# A nanobody against the ClpS adaptor

The target was ClpS, a bacterial adaptor of the ATP-dependent Clp protease.

Target sequence: MAAVSLHRASSAGRPETIDSSRRDFGWRTILFNCDCHSFQQVAFQLVKAIRCDFQRGLALANVVHLTGSATVFKGSRERCEAVSEVLGAIGLRVTVDQ

Starting nanobody (VHH, 121 residues): QVQLQESGGGLVQAGGSLRLSCAASGRTFRIILVGWFRQAPGKEREFVAAIIWRDGLTNYADSVKGRFTISRDNAKNTVYLQMNSLKPEDTAVYYCAAYVKPPGGPPKTYWGQGTQVTVSS

Structure prediction before any mutation:
């Protein structure tokens, strides 16, 4: 095998290299305000979704209410989408973008 | 309809203290949540602290935990931010924001005009 190489499939061999840092960072999960849940329910769901402590979840919930929305997580697309799924499971409105 | 007035800002030496106040006034309304935000020149506004009105539950940004304390006076519809051990990095315009339910309408956020805090070294 030659690597990786992932390179142009073409070119000289290529390196393997390829290694791939394939992490795609720069994505964010944005939570929007609703009055459909208590602050504590939103905070608890954030603890589940982003593995923060309760105080941080509550701070984010409060910011979302005060400003209408907040970025609650940044990372790869896949991880931002996973966070979005957990938040959406209780009906929170959530988007993922870059 | 609801007005917020901040006060208590000023110039203080590093290591010093200030107490900010945010008084809400206007026609009948119900306060749900009050928060403090700050914005330094050239930076985005950032969250500082908040208090949920009904049960008094508070929360803080990591950068101010242990130094700042938010509190409320229900009778005066006023929120305070006690800022201790101030650092030059705390220099900013501080804004209060209140999430308030007016009679007959949905909750909405009102913002104060801001008060300058300047911490010199």
């Amino acid at each position: 095998m030659a690597a990786v190489s992932l390179h142009r499939a073409s070119s000289a061999g290529r390196p393997e290299t390829i290694d791939s840092s394939r992490r795609d960072f720069g994505w964010r999960t944005i939570l929007f305000n609703c009055d459909c849940h208590s602050f504590q329910q939103v905070a608890f769901q954030l603890v589940k979704a982003i593995r923060c402590d309760f105080q941080r979840g509550l701070a984010l919930a409060n910011v979302v209410h005060l400003t209408g929305s907040a970025t609650v997580f940044k990372g790869s697309r896949e991880r931002c989408e996973a966070v979005s799924e957990v938040l959406g499971a209780i009906g929170l409105r959530v988007t993922v973008d870059q | 309809q609801v007005q917020l007035q901040e006060s208590g800002g000023g110039l203080v030496q590093a290591g010093g203290s200030l107490r900010l106040s945010c008084a809400a006034s206007g026609r009948t309304f119900r306060i749900i949540l009050v928060g403090w935000f700050r914005q330094a020149p050239g930076k985005e506004r950032e969250f500082v602290a908040a208090i949920i009105w009904r049960d008094g539950l508070t929360n803080y940004a990591d950068s101010v935990k242990g130094r700042f304390t938010i509190s409320r006076d229900n009778a005066k519809n006023t929120v305070y931010l006690q800022m201790n051990s101030l650092k030059p990095e705390d220099t900013a315009v501080y804004y209060c924001a209140a999430y308030v339910k007016p009679p007959g309408g949905p909750p909405k956020t009102y913002w104060g005009q801001g008060t300058q805090v300047t911490v010199s070294s």

Residues are numbered sequentially along each chain, not by an antibody scheme. The complexes were modeled and all binding outcomes predicted from them; nothing was measured.

The site was mostly helical, with target Phe39, Leu58, Ala59, Val63 and Leu66 offering nonpolar surface among polar residues such as Asn62 and His65. In the starting design, binder Ile32 and Leu33 of CDR1 and Ile52 of CDR2 gathered around Phe39, while framework Phe37, Phe47 and Trp111 lay along the target between Ala59 and Thr67. Binder Tyr99, in CDR3, reached the target loop residues Asn33 and Asp35.

Each variant was made from the working design, the best binder so far, and compared with it. All mutations were in the binder.

## Asn59→Ile

The predicted effect of Asn59→Ile on binding was strongly negative. The CDR2 asparagine had rested against target Ala59, and with isoleucine no reliable complex emerged. A hydrophobic side chain might seem a natural partner for alanine, but its bulk or lack of polarity may have been unsuitable here. Asn59 was retained.

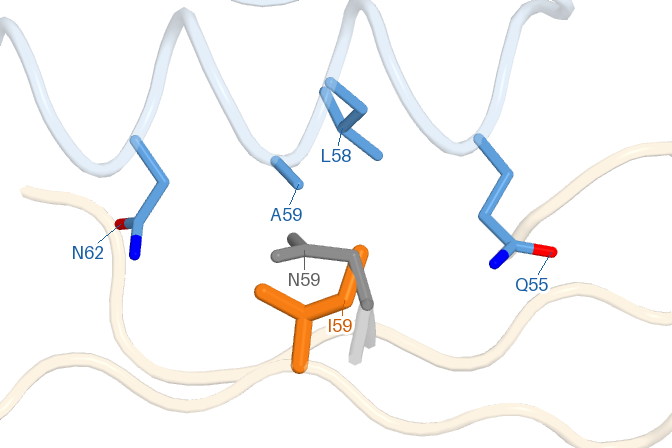
Asn59→Ile near target Gln55, Leu58, Ala59 and Asn62, with the old side chain gray, the new one orange and target residues blue. These views use one predicted model apiece and draw its polar contacts as dashes; the description keeps to bonds found in a majority of the models.

## Gly35→Leu/Ile52→Asp/Tyr99→Ala

In terms of modeled binding, Gly35→Leu/Ile52→Asp/Tyr99→Ala was a large step backward and was discarded. Gly35 in CDR1 had grazed target Leu66, Ile52 had covered Phe39 and Leu58, and Tyr99 had hydrogen-bonded to Asn33 and Asp35. The variant could not be placed with confidence. Crowding, a charge against nonpolar surface and lost hydrogen bonds were all plausible causes, which this combination could not separate.

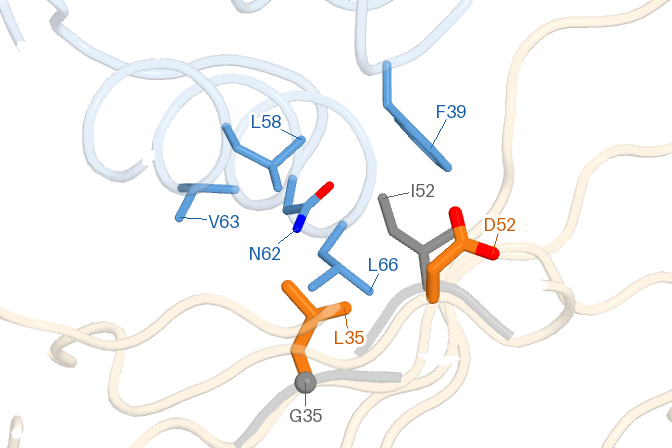
Ile52→Asp and Gly35→Leu, overlaid on the earlier pose, with target Phe39, Leu58 and Leu66.

## Asn59→Glu

Predicted affinity with Asn59→Glu was severely compromised. The packing against target Ala59 gave way to an uncertain binding mode, and asparagine again stayed. Since both a hydrophobic and an acidic replacement had failed, the position appeared to prefer a compact, uncharged polar group.

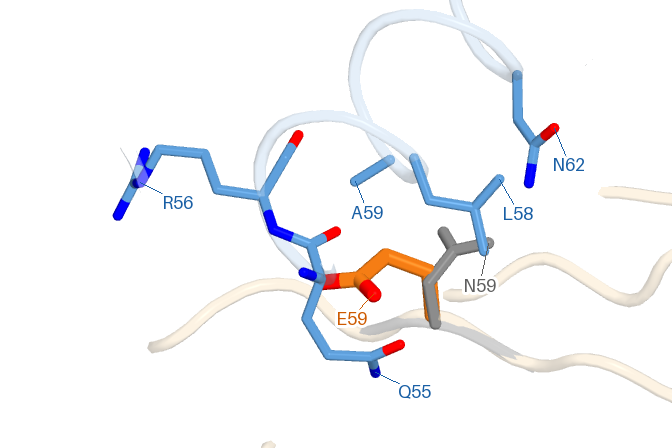
Asn59→Glu, overlaid on the earlier pose, with target Arg56, Leu58 and Ala59.

## Pro107→Arg

On the evidence of the models, Pro107→Arg was a gain for binding. The CDR3 proline had only brushed target Asp35, whereas arginine packed against it. A long, positively charged side chain suits an acidic loop residue, and this complementarity probably explained the gain. The variant became the working design.

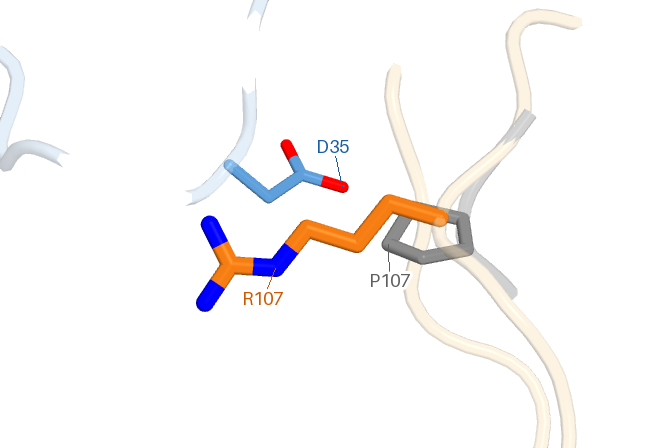
Pro107→Arg beside target Asp35.

## Arg54→Glu/Asp55→Asn/Pro106→Arg

For predicted binding to the target, Arg54→Glu/Asp55→Asn/Pro106→Arg was beneficial. The contacts did not explain why. Positions 54 in CDR2 and 106 in CDR3 made no lasting contact before or after, and position 55 merely grazed target Gln40 in both designs. Altered charge distribution or loop conformation may have contributed. All three mutations were carried forward, with none individually credited.

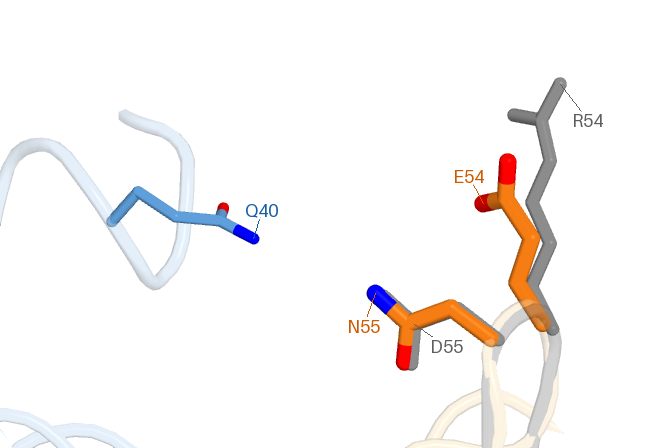
Asp55→Asn and Arg54→Glu with target Gln40, the old binder overlaid on the new pose.

## Arg107→Val

With Arg107→Val engineered into it, the binder was predicted to be a far looser partner. In the working design Arg107 formed a salt bridge with target Asp35, which valine could not replace, and no dependable pose remained. Proline had supported a complex earlier, so the lost charge was probably not the whole cause; the branched valine may also have disturbed CDR3. Arg107 was kept.

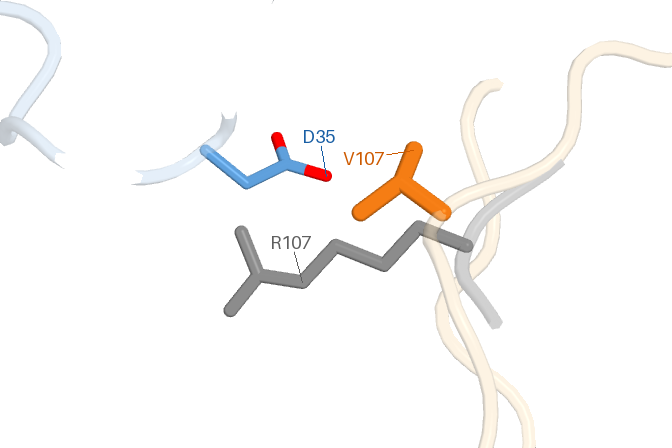
Arg107→Val, overlaid on the earlier pose, with target Asp35.

## Leu33→Glu

The computed effect of Leu33→Glu on binding was strongly negative. Leu33 had occupied a central position against target Phe39, Asn62 and Leu66, and the glutamate variant found no convincing fit. Burying a carboxylate between aromatic and aliphatic side chains carries a high desolvation cost, the likely reason. Leucine remained.

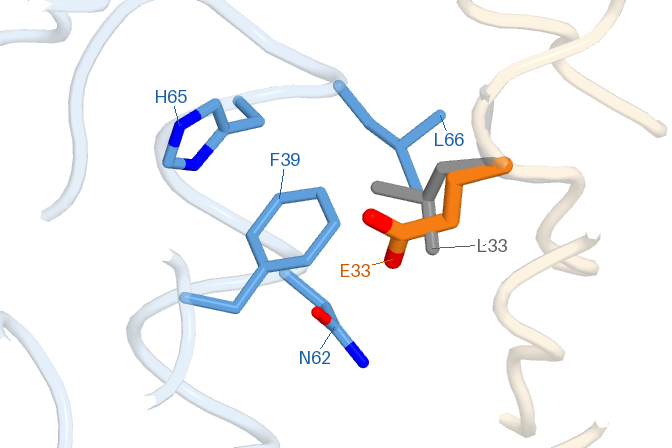
Leu33→Glu, overlaid on the earlier pose, with target Phe39, Asn62, His65 and Leu66.

## Ile32→Leu/Tyr99→Arg/Arg107→Pro

In terms of predicted binding, Ile32→Leu/Tyr99→Arg/Arg107→Pro was neither a gain nor a loss. Leu32 made less contact with target Phe39, and Pro107 lay against Asp35 without a salt bridge. Arg99 gave up the tyrosine's contacts with Asn33 and His65 but formed its own salt bridge to Asp35, while binder Phe47 gained packing on Ala59. The ion pair had thus moved within CDR3, which may have offset the losses. The variant was not adopted.

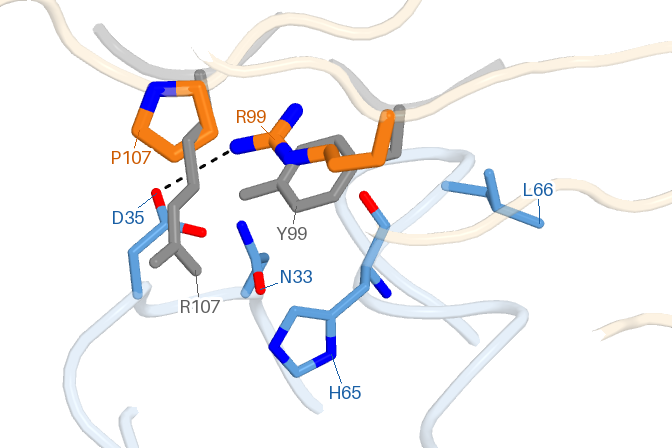
Tyr99→Arg and Arg107→Pro with target Asn33, Asp35, His65 and Leu66.

## Ile52→Ser

Modeled affinity with Ile52→Ser was compromised. Isoleucine had spanned target Phe39 and Leu58, whereas serine kept no consistent contact. The small polar side chain presumably left this hydrophobic patch uncovered, and Ile52 stayed.

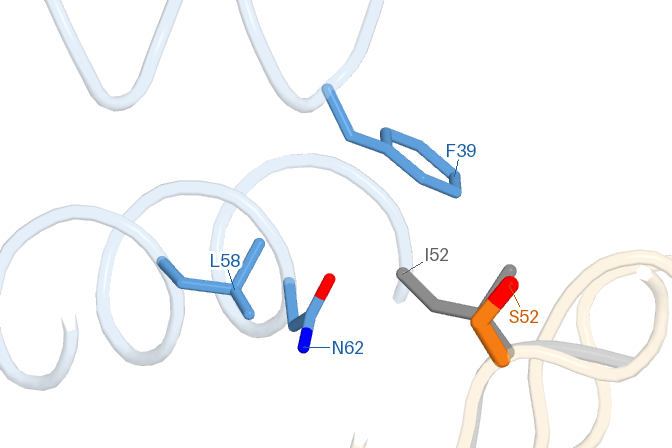
Ile52→Ser with target Phe39, Leu58 and Asn62.

## Leu33→Ile/Arg107→Pro/Thr109→Ile

Judged from the models, Leu33→Ile/Arg107→Pro/Thr109→Ile was a heavy loss for binding, and it was set aside. Leu33 had supplied central packing, Arg107 the salt bridge to target Asp35, and Thr109 in CDR3 both packing on Leu66 and a hydrogen bond to its backbone. The variant had no trustworthy pose. Isoleucine lacks threonine's hydroxyl, which made position 109 a reasonable suspect, but its part was not isolated.

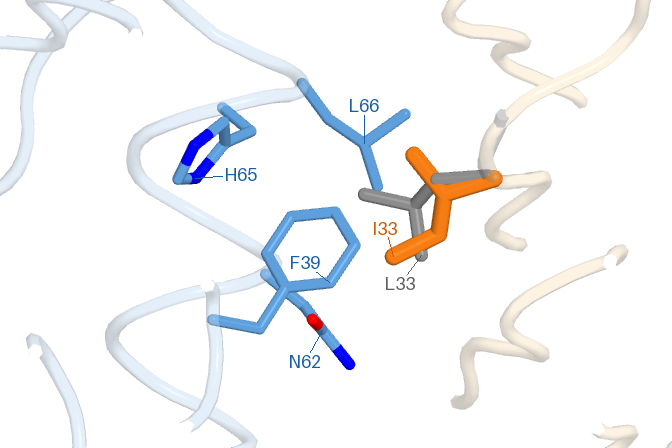
Leu33→Ile, overlaid on the earlier pose, with target Phe39, Asn62, His65 and Leu66.

## Leu33→Thr/Asn59→Thr/Tyr99→Phe

For computed binding, Leu33→Thr/Asn59→Thr/Tyr99→Phe was inconsequential. Thr33 still met target Phe39 and Leu66 and added a hydrogen bond to Asn62. Thr59, compact and polar, preserved the contacts that asparagine by then made with Leu58 and Ala59. Phe99 stayed against His65 but lost the hydrogen bonds to Asn33 and Asp35, which were apparently either dispensable or compensated. The working design was unchanged.

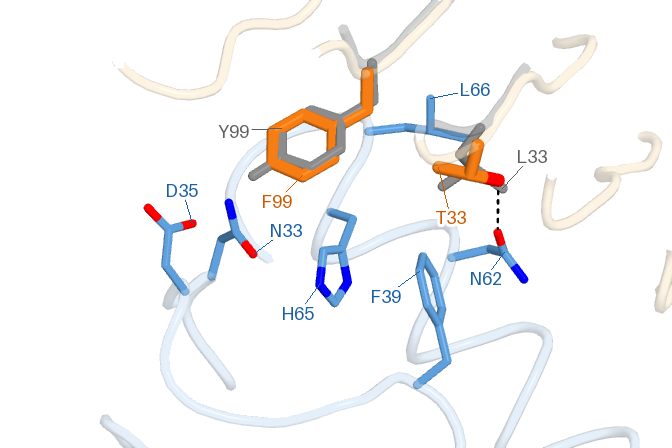
Leu33→Thr and Tyr99→Phe with target Asn33, Asp35, Phe39, Asn62 and His65.

## Gly35→Ser

Introducing Gly35→Ser was predicted to give the target a much looser partner. Glycine had made only glancing contact with target Leu66, yet serine left the binder without a well-defined pose. The absence of a side chain may have allowed the helix to approach, or preserved the binder's local conformation. Gly35 was retained.

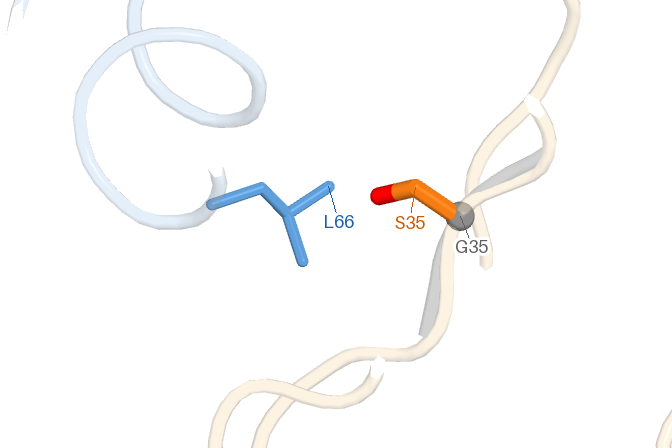
Gly35→Ser, overlaid on the earlier pose, with target Leu66.

## Ile32→Val

The predicted effect of Ile32→Val on binding was neutral. Valine still lay against target Phe39, although elsewhere binder Asn59 lost contact with Leu58. The extra carbon of isoleucine seemed to contribute little, but removing it brought no advantage, and Ile32 stayed.

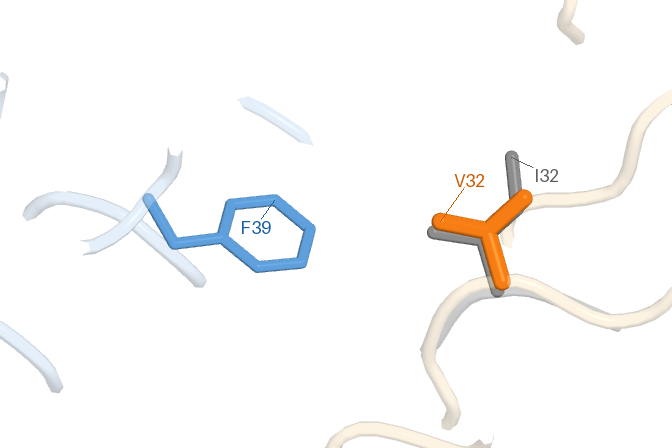
Ile32→Val beside target Phe39.

## Tyr99→Ser

In terms of modeled binding, Tyr99→Ser was an improvement over the working design. Serine surrendered the hydrogen bonds to target Asn33 and Asp35, kept contact with His65 and formed a hydrogen bond to it. Binder Leu33 and Arg107 also came against His65, and Phe47 against Ala59. Removing the large ring probably let neighboring side chains close around the histidine. The mutation was carried forward.

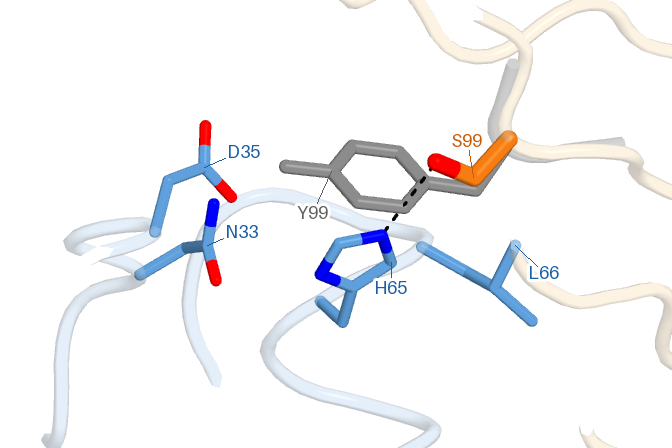
Tyr99→Ser with target Asn33, Asp35, His65 and Leu66.

## Ile52→Tyr

Predicted affinity with Ile52→Tyr was essentially unaltered. Ile52 by now packed only against target Phe39; tyrosine kept that contact and hydrogen-bonded to Asn62. Binder Phe47 also reached Asn62, but Leu57 lost its contact with Leu58. These changes may have canceled, and isoleucine was kept.

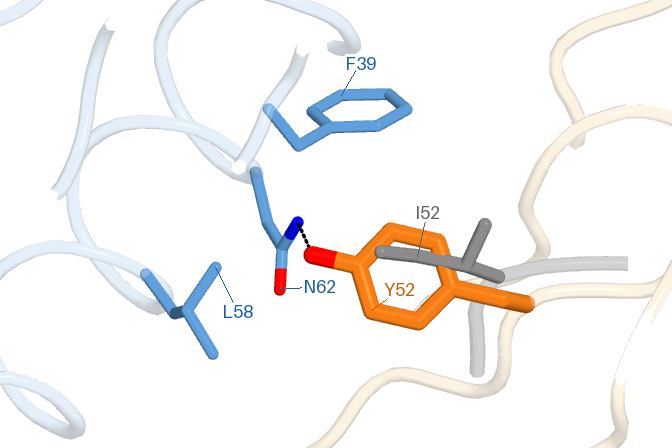
Ile52→Tyr with target Phe39, Leu58 and Asn62.

## Ile32→Leu

As modeled, Ile32→Leu made no real difference to binding. Where isoleucine had packed against target Phe39, leucine only skimmed Phe39 and His65. Close packing at this position therefore appeared to be of secondary importance. The mutation was not adopted.

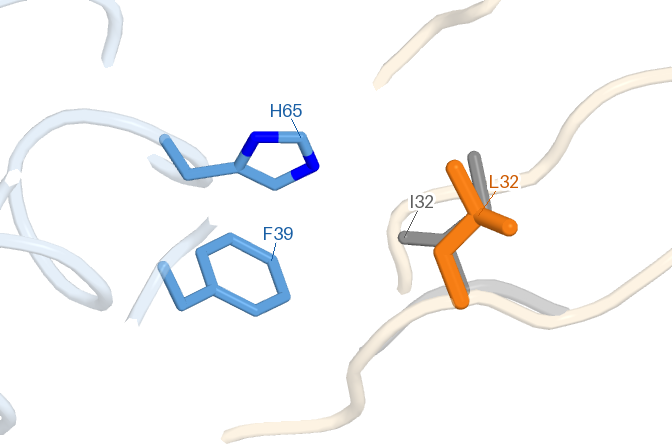
Ile32→Leu with target Phe39 and His65.

## Leu33→Val

For predicted binding to the target, Leu33→Val was inconsequential. The shorter side chain lost target Asn62 but still reached Phe39, His65 and Leu66, which was apparently sufficient. Leu33 remained in the working design.

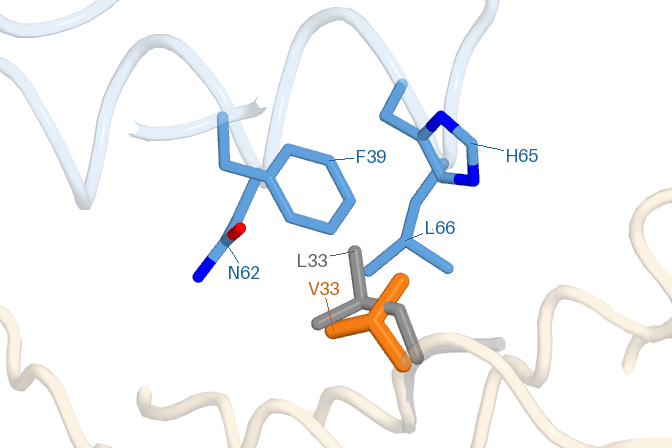
Leu33→Val with target Phe39, Asn62, His65 and Leu66.

## Leu57→Tyr

With Leu57→Tyr built in, the binder was expected to hold the target about as tightly as before. The CDR2 leucine had leaned on target Leu58, while tyrosine made no persistent contact, suggesting that this interaction was peripheral. The mutation was not kept.

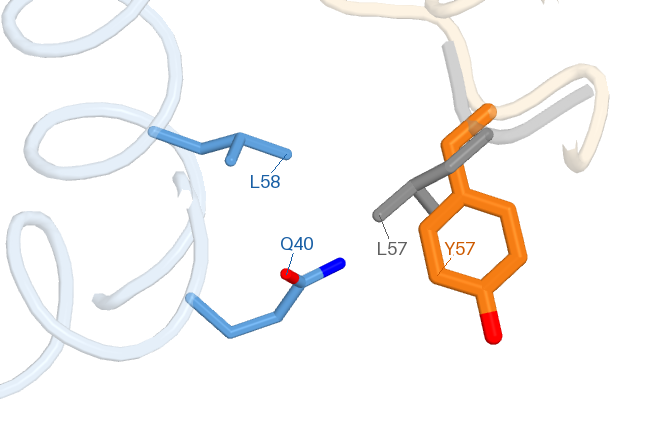
Leu57→Tyr with target Gln40 and Leu58.

## The resulting design

The best design carried Arg54→Glu/Asp55→Asn/Tyr99→Ser/Pro106→Arg/Pro107→Arg. Its predicted binding was far better than that of the starting nanobody, and its interface was modeled with confidence.

Final sequence: QVQLQESGGGLVQAGGSLRLSCAASGRTFRIILVGWFRQAPGKEREFVAAIIWENGLTNYADSVKGRFTISRDNAKNTVYLQMNSLKPEDTAVYYCAASVKPPGGRRKTYWGQGTQVTVSS

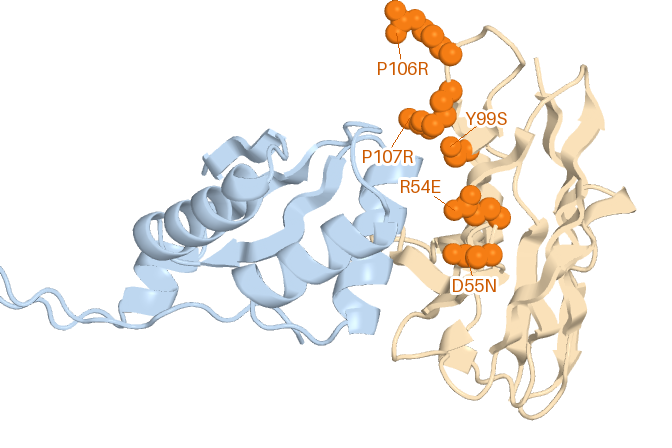
The final complex, with the target pale blue, the binder pale orange and side chains that differ from the start as orange spheres.

## What ClpS asks of a binder

The predictions favored uncharged packing around target Phe39 and Leu66. Binder position 33 accepted leucine, valine or, alongside other mutations, threonine, but not glutamate. Position 52 called for a sizable side chain able to cover Phe39, such as isoleucine or tyrosine rather than serine. Positions 32 and 57 were more permissive. Framework Phe37, Phe47 and Trp111 and CDR2 Ala50 lined the helix but were never varied, and Thr109, which hydrogen-bonded to the Leu66 backbone, was not tested alone.

At the polar side of the site, the models favored arginine within reach of target Asp35, supplied by position 107, and a small hydroxyl side chain at position 99 to engage His65. They disfavored valine at 107, isoleucine or glutamate in place of a compact, neutral polar residue at 59, and even a side chain as small as serine in place of Gly35.